# Binding a bacterial SCP domain-containing protein

How do you hold a surface that offers both an open strand edge and exposed aromatic rings? Backbone groups need well-aligned hydrogen bonds to make up for the water they lose, while nonpolar patches need side chains of matching shape. That is the problem posed by our target, a bacterial SCP domain-containing protein, and we approach it with a 67-residue minibinder.

Here is the target: MGVSLKAIDYGMVAAMALALIAGPGNALADSEATVLLEAHNRYREDVGVPPLAWSPPLAESAQAWAEHLAATNSFAHSAAGGYGENIWKGTAGAYELSDMVDSWGAEKQYFVSDGVFPAVATTGNWRDVGHYTQIIWRQTTEVGCGLASGQGWDVLVCQYTPPGNYIGQPPL

And here is the starting binder: QKPEPESKFSFQKGPGEYAKNPIYQKLVALLEILEEMDEDDPEYKKLQKEFMKLAKKAGKIYKKKHQ

Here is the predicted structure of the unmutated complex.
């Protein structure tokens, strides 16, 4: 009765109809995914880089992490490597999805377009631009996001591949 | 009143060809410290200045090598 490989379900019961083992959480509706993708791609179009495509595997991973953060009332990046990650947390029900991405995109006002990460902020503080630089990172081609609510918070997780924000490389 | 939203982003180490470069090693170490540090900590601005100085050096190395 072994667990399916990636799903990492150590106790799958062979006698039952199979439920998803690493099952995705509650994926965003298609309309919500479209809002998030288009919000990202507005910032990318503004700087002349190719648009991102939505990635169902990243969205599945991002949804699981968002659910974990909401359930545990924690706010930290996932441990898994191989993708970039932006996370957002705010009062449940108080924000639209586009507001969340726009909070990251507003960092554009501090961005130094000919810089090399992390020397990419007019303020001298890379924390002021690091969400935006991931959104517009030229080499990044895919994004997937998940949203979960818990304990009075909404938590958005977006994951990116190939990852951006490489120290020593230009975002554009 | 509602609390202000919070956000975090991830970063990646530079390319493997720079992994042994002391400037890149120092950048990664400082970034990891600053990522966990309270921006109101008295040491934050000092470390941030050192970090940004090293970041500019790293940028020059990258641009020279990738013309």
């Amino acid at each position: 009765m072994g667990v399916s490989l990636k799903a990492i379900d150590y106790g799958m019961v062979a006698a039952m109809a199979l439920a998803l083992i690493a099952g995705p959480g509650n994926a965003l509706a298609d309309s919500e995914a479209t809002v998030l993708l288009e919000a990202h791609n507005r910032y990318r179009e503004d700087v002349g880089v190719p648009p991102l495509a939505w990635s169902p595997p990243l969205a599945e991973s991002a949804q699981a992490w968002a659910e974990h953060l909401a359930a545990t009332n924690s706010f930290a990046h996932s441990a898994a490597g191989g993708y970039g990650e932006n996370i957002w947390k705010g009062t449940a029900g108080a924000y639209e999805l586009s507001d969340m991405v726009d909070s990251w995109g507003a960092e554009k006002q501090y961005f130094v377009s000919d810089g090399v990460f992390p020397a990419v902020a007019t303020t001298g503080n890379w924390r002021d631009v690091g969400h935006y630089t991931q959104i517009i990172w030229r080499q990044t081609t895919e994004v997937g996001c998940g949203l979960a609510s818990g304990q009075g918070w909404d938590v958005l997780v977006c994951q990116y591949t190939p990852p951006g924000n490489y120290i020593g490389q230009p975002p554009l | 009143q509602k609390p202000e939203p919070e956000s975090k982003f991830s970063f990646q180490k530079g390319p493997g060809e720079y992994a042994k470069n002391p400037i890149y090693q120092k950048l990664v170490a400082l970034l990891e410290i600053l990522e966990e540090m309270d921006e109101d900590d008295p040491e934050y601005k000092k470390l941030q200045k050192e970090f940004m100085k090293l970041a500019k050096k790293a940028g020059k190395i990258y641009k020279k090598k990738h013309q």

Every structure and binding effect here is a computed estimate that experiments would have to confirm.

Binder residues 6 to 10 form a strand that pairs with the target's E85, I87 and K89. A loop follows the target's N165 to I167, and two helices cover the area around its W126. Numbers above 67 always belong to the target, and lower ones to the binder unless I say otherwise. Each trial makes replacements in the baseline, the best design so far, and is judged against it.

## The strand edge and the helical face

Trial 1 is K8S. The lysine sits in the strand, lying against F75, H77 and I87 and hydrogen bonding to the F75 backbone. Predicted affinity class for K8S: unaltered. Serine bonds to H77 instead and keeps the backbone pairing with I87, which suggests that the long side chain is dispensable. The baseline stays.

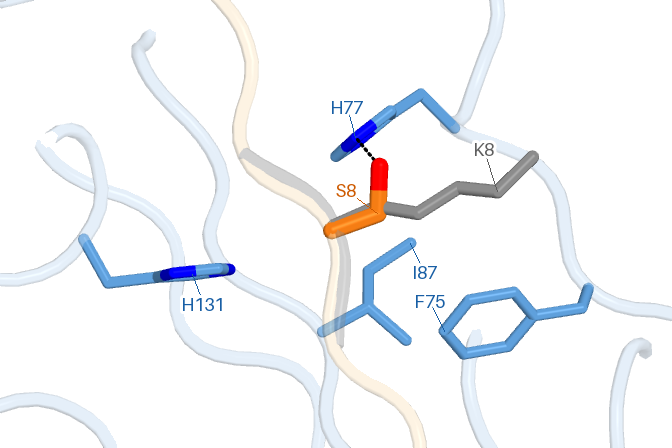
K8S beside target F75, H77, I87 and H131, with the old side chain gray, the new one orange and target residues blue. Throughout, dashed lines are the polar contacts of just the one model drawn; a bond that most other predictions lack is treated as absent in the text.

Trial 2 is E39Q+Q48H+K56I. E39, between the helices, forms a salt bridge with R127. In the second helix, Q48 bonds to the G124 backbone and K56 grazes A119. Basically, these replacements push predicted binding nowhere, and we leave them behind. H48 keeps the bond, I56 makes no lasting contact, and the salt bridge disappears. Perhaps water competes well for that ion pair.

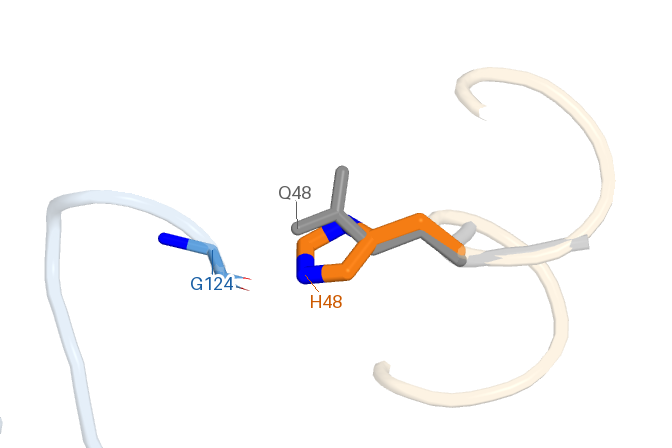
Q48H near target G124, with the old binder laid onto the new pose.

Trial 3 is L27F+E35M+E39K. In the first helix, L27 rests on I167 and E35 brushes W126 and R127, while E39 pairs with R127. This variant is predicted to keep its affinity. F27 lies against V116, P118 and A119, M35 has no stable partner, and the bridge goes again. The changes may simply balance, and the baseline stands.

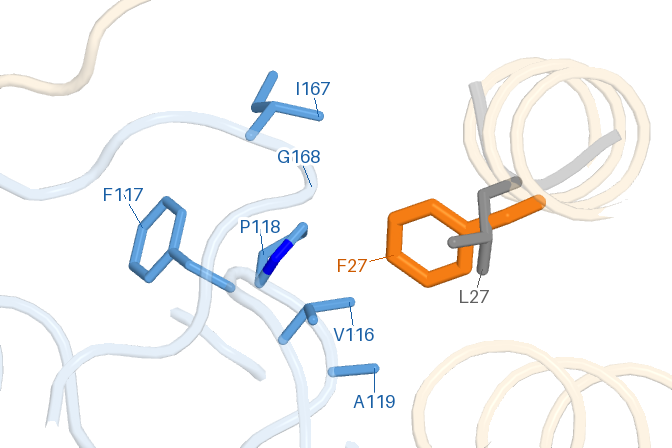
L27F near target V116, P118, A119 and I167, with the old binder laid onto the new pose.

Trial 4 is K2Y+K8T+M37Y+Q48Y. K2 touches A94 and Y95, K8 lies by F75 and H77, M37 skims R127, and Q48 bonds to G124. In the presence of these replacements, modelled binding appears unaffected. Y2 reaches T91, T8 bonds to H77, and Y48 adds contact with W126. Other second-helix residues lose packing, possibly cancelling the gains. Nothing carries forward.

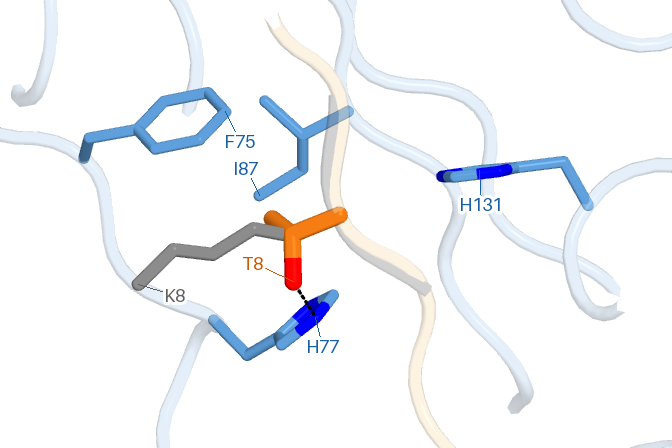
K8T beside target F75, H77, I87 and H131.

Trial 5 is E4D+K8S+G14P. Besides the familiar K8, it changes the loops flanking the strand, where E4 has no lasting partner and G14 only grazes Y166. Predicted affinity after these replacements: greatly improved. All three enter the baseline.

D4 lies against G90 and T91 and hydrogen bonds to T91 and Y95. S8 bonds to H77, P14 rests on I167, and its neighbour P15 meets Y166. Since K8S alone is neutral, the loops probably explain the gain, though we cannot separate them. The shorter acid may place its carboxylate better, and proline may restrain a flexible backbone.

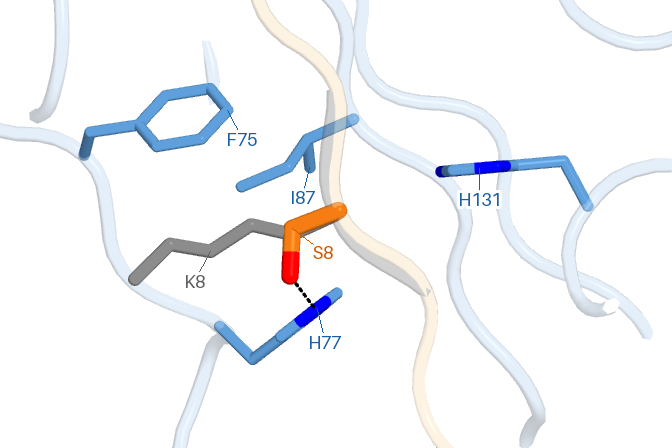
K8S with target F75, H77, I87 and H131 around it.

## The strand and the loop that follows

Trial 6 is E6D+S8M+F9L+Q12V. E6 touches F75, S8 bonds to H77, F9 sits among F117, W126, R127, G130 and H131, and Q12 lies on P163 and Y166. Computed binding verdict: much worsened, so we discard the set. The backbone pairing survives and M8 reaches A76, but M8 lacks serine's bond to H77 and L9 misses F117. Leucine may fill the aromatic site poorly, although no replacement is isolated.

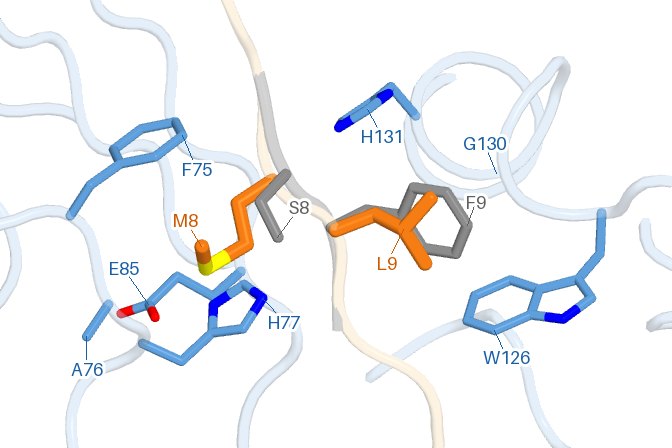
F9L and S8M among target F75, A76, H77, W126 and H131.

Trial 7 is F9P+L31V+M52Q+Y62F. F9 occupies that same site, L31 touches P118, W126 and I167, M52 meets A119, and Y62 covers Q169 and P170. Predicted affinity class: compromised, and the baseline holds. Q52 and F62 find G124 and G168 respectively, but V31 loses P118 and P9 loses the backbone bond to H131. Proline has no amide hydrogen and suits strands poorly, making it a plausible cause.

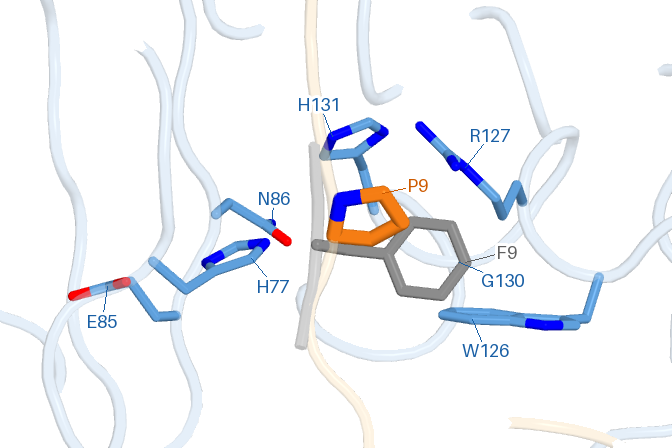
F9P near target H77, W126, G130 and H131.

Trial 8 is F11D+Q12K+E35Q+Y44L. F11 rests on F117, N165 and I167, and Q12 on P163 and Y166. E35 now contacts W126 and R127, which Y44 only skims. Basically, this set pushes predicted binding downward and is dropped. K12 gains bonds to the G81 and Y83 backbones, but D11 loses I167 and Q35 loses the bond to R127. Putting a carboxylate against a nonpolar patch is probably part of the cost.

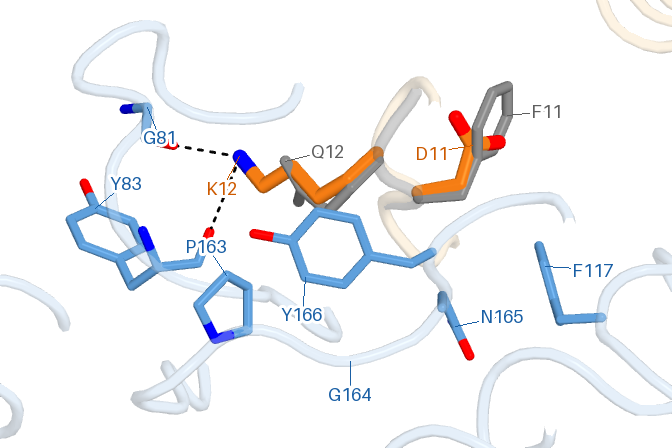
Q12K and F11D near target G81, Y83, F117, N165 and Y166.

Trial 9 is S8K+Q12I+Q48N. S8 bonds to H77, Q12 lies on P163 and Y166, and Q48 bonds to G124. This variant is predicted to lose affinity, so we set it aside. K8 trades the side-chain bond to H77 for one to the F75 backbone, while I12 and N48 keep the main contacts. Those contacts do not explain the loss, though the earlier tie between lysine and serine points away from position 8.

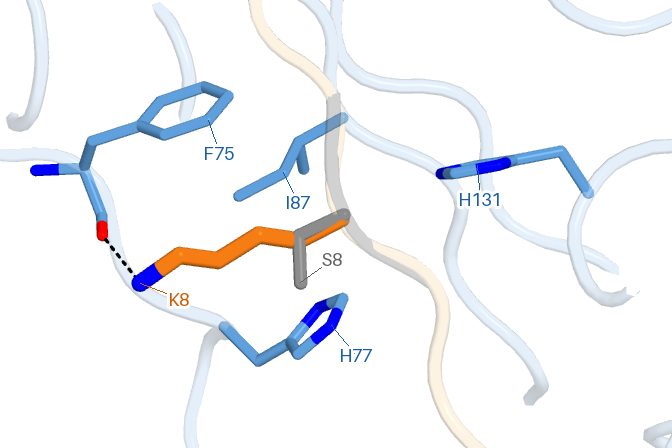
S8K beside target F75, H77, I87 and H131.

Trial 10 is S7R. This strand serine bonds to W104 and touches H131. In the presence of S7R, computed binding appears unaffected. Arginine spreads over W88, S103, W104 and H131 and forms a salt bridge with E107. The cost of desolvating and ordering so long a side chain may offset those contacts. The baseline is unchanged.

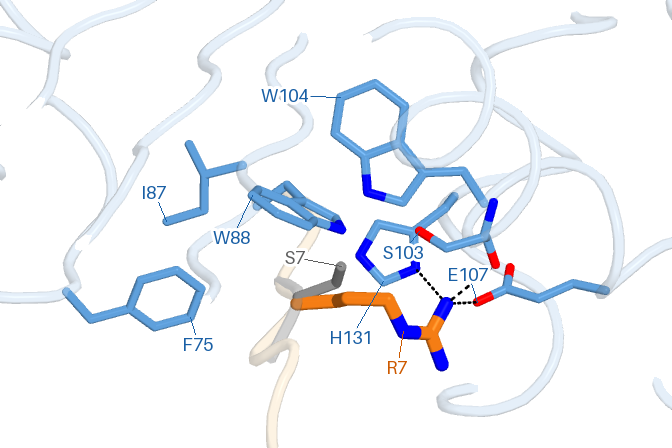
S7R among target W88, S103, W104, E107 and H131.

Trial 11 is F11I, just past the strand, where the ring touches F117, N165 and I167. Expected affinity after F11I: improved, giving a new baseline. Isoleucine keeps F117 and I167, and neighbouring Q12 now settles against N165. Here a single replacement earns the credit. A compact, branched hydrophobe likely fits this spot better than a ring.

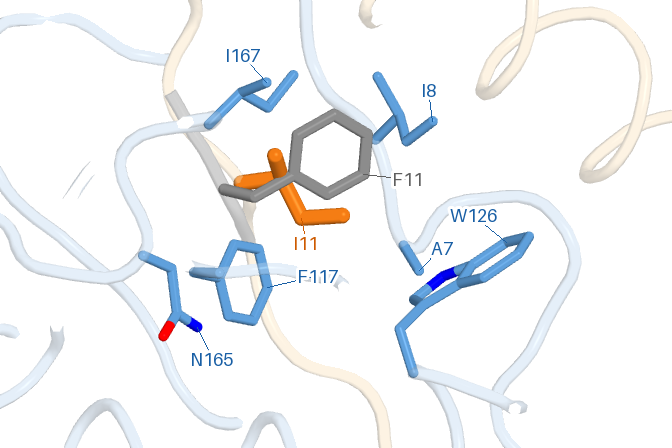
F11I near target F117, W126, N165 and I167.

Trial 12 is Q12G+P15A+Y44W+A58K. Q12 covers P163, N165 and Y166 and pairs its backbone with N165 and I167. P15 touches Y166, Y44 bonds to R127, and A58 grazes G168. Predicted binding verdict: sharply worsened, and we keep the baseline.

G12 now pairs with G164 and N165, A15 loses Y166, and P14 slides from I167 to Y166. W44 gains packing against N125 and W126, as K58 does against G168. The loop seems to have slipped, plausibly because glycine and alanine leave it freer to move.

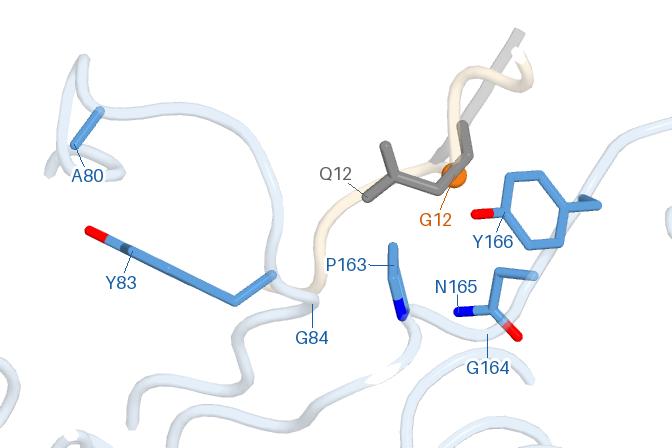
Q12G beside target P163, G164, N165 and Y166.

## The charged rim and the aromatic patches

Trial 13 is S7R+S10T+E35D. S7 contacts W104 and H131, S10 bonds to E85 and N165, and E35 leans on W126 with its backbone bonded to R127. Predicted affinity class: improved, and all three join the baseline. R7 forms a salt bridge with E107, T10 adds packing against H77 and E85, and D35 forms a salt bridge with R127. Because S7R alone makes no difference earlier, the shorter acid, the threonine or the combination may be responsible.

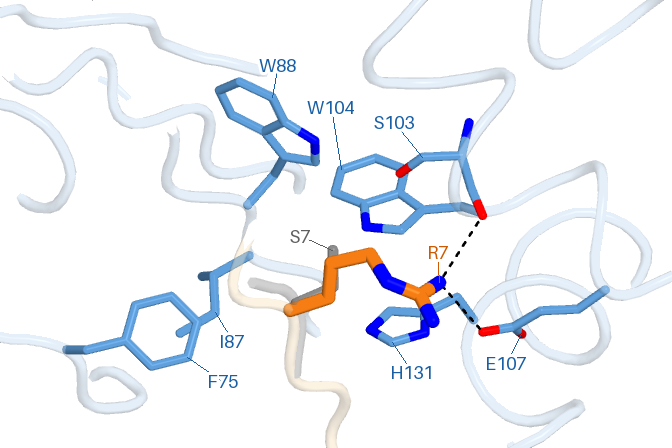
S7R facing target W88, S103, W104 and E107.

Trial 14 is P5D+D35Y+Y44Q. P5, just before the strand, lies on W88 and Y95, D35 pairs with R127, and Y44 brushes W126. Basically, these replacements push modelled binding steeply downward, and none is kept. D5 bonds to W88 but loses Y95. Y35 reaches the target's A7 but gives up the salt bridge, and R7 loses its bridge too. Lost ion pairs and a charge beside aromatic rings could both contribute.

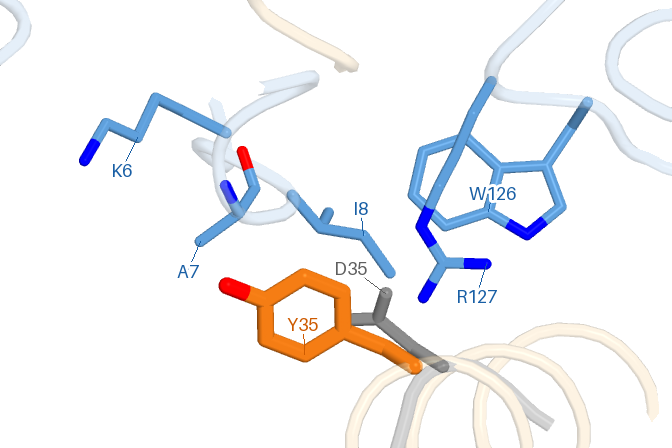
D35Y near the target's A7, W126 and R127.

Trial 15 is R7L+I11Y+Q12H+Q48L. R7 pairs with E107, I11 touches F117 and I167, Q12 covers P163, N165 and Y166, and Q48 bonds to G124. The variant loses predicted affinity, so the baseline remains. L7 keeps the tryptophan contacts without the bridge, L48 cannot make the G124 bond, and N165 packs against Y11 rather than H12. Either the missing polar contacts or renewed bulk at position 11 might account for it.

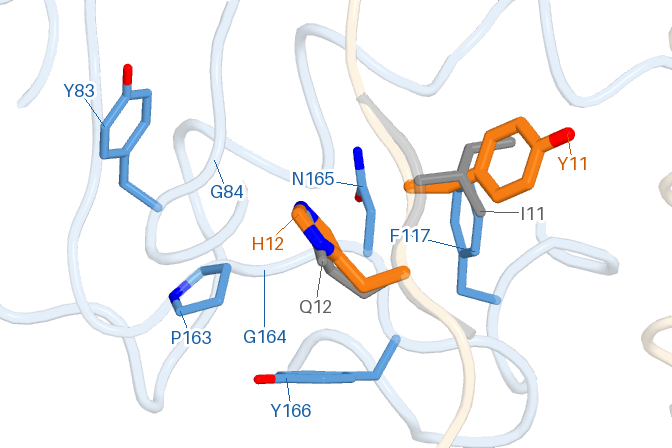
Q12H and I11Y near target F117, P163, N165 and Y166.

Trial 16 is P5I+S8R+T10S. P5 rests on W88 and Y95, S8 bonds to H77, and T10 touches H77 and E85. With these replacements present, predicted binding appears unaffected. I5 covers the same rings, R8 bonds to the F75 backbone, and S10 preserves the strand pairing. These positions seem tolerant when their roles are maintained. We keep the baseline.

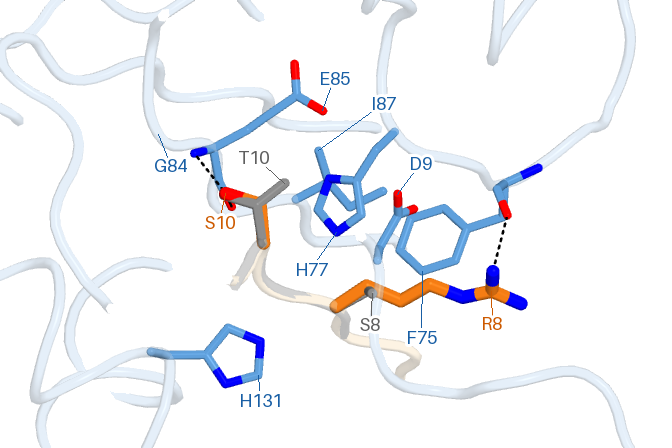
S8R and T10S along target F75, H77, E85 and I87.

## The helices and the flanking loops

Trial 17 is L31M, in the first helix, where leucine touches P118, W126 and I167. Computed affinity after L31M: unchanged. Methionine reaches the same partners, so either hydrophobe apparently serves, and leucine stays.

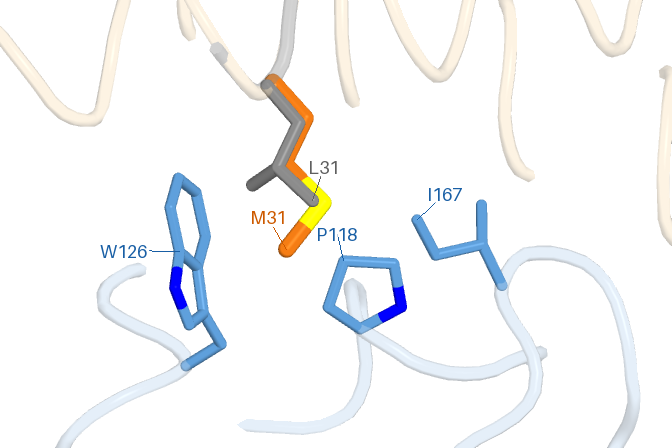
L31M against target P118, W126 and I167.

Trial 18 is K2S+P15I+Q48N+Y62W. K2 now has no stable partner, P15 touches Y166, Q48 bonds to G124, and Y62 lies on Q169 and P170. Predicted binding verdict: improved, and this becomes the baseline. The partners are all the same, so the contacts do not explain the gain. Isoleucine and tryptophan might bury more surface, but that is a guess.

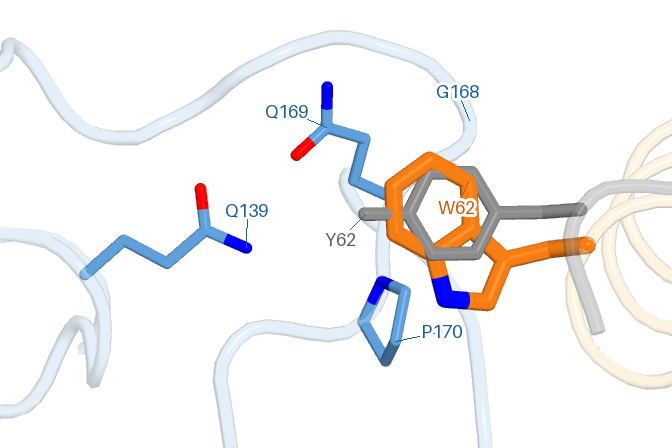
Y62W near target G168, Q169 and P170.

Trial 19 is D4E+P14S+D35E. D4 bonds to T91 and Y95, P14 rests on I167, and D35 pairs with R127. Predicted affinity class: compromised, so the set is dropped. E4 loses its hold, S14 only grazes Y166, and E35 scarcely reaches R127. Both acids keep their charge yet lose their contacts, suggesting that length matters, although a looser loop could also explain the decline.

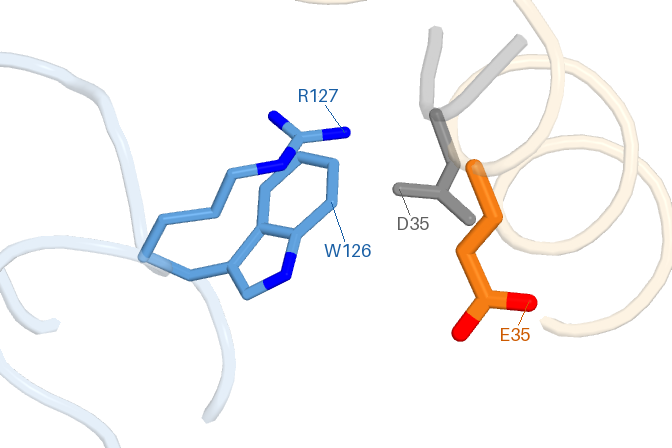
D35E beside target W126 and R127.

## The whole interface

The best design comes from trial 18 and is predicted to bind far better than the start, with a confidently modelled interface. It carries K2S+E4D+S7R+K8S+S10T+F11I+G14P+P15I+E35D+Q48N+Y62W.

Here is its sequence: QSPDPERSFTIQKPIGEYAKNPIYQKLVALLEILDEMDEDDPEYKKLNKEFMKLAKKAGKIWKKKHQ

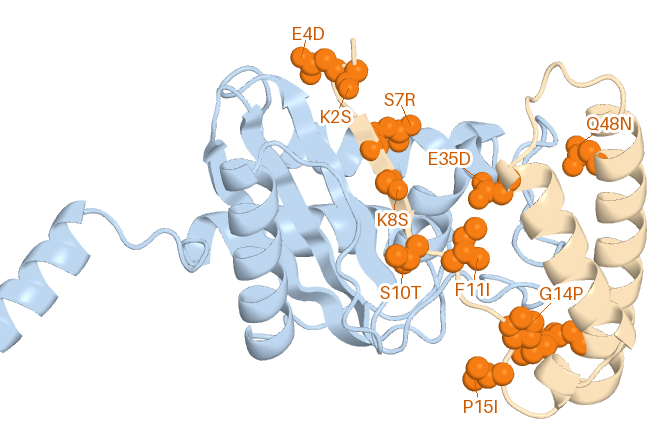
The final complex, with the target pale blue, the binder pale orange and side chains that differ from the start as orange spheres.

So what does this target want? The predictions favor a binder strand paired with E85 to K89, followed by a loop whose backbone holds N165 and I167. Along that stretch they favor phenylalanine at 9, isoleucine at 11, glutamine at 12 and proline at 14. Only the gain at 11 is isolated, so the other preferences are inferred from grouped replacements.

Around this core, they favor short acids at 4 and 35, facing T91 and R127 respectively, and nonpolar side chains at 5 and 31, against W88 and W126. Arginine at 7, isoleucine at 15 and tryptophan at 62 belong to favored combinations, while position 8 accepts several polar residues and position 10 takes serine or threonine.

The predictions argue against acids at 5 or 11, proline at 9, glycine at 12 and lengthening the two aspartates. Above all, they favor side chains that fit and preserve the backbone pairing, since extra contacts alone can leave computed binding where it is.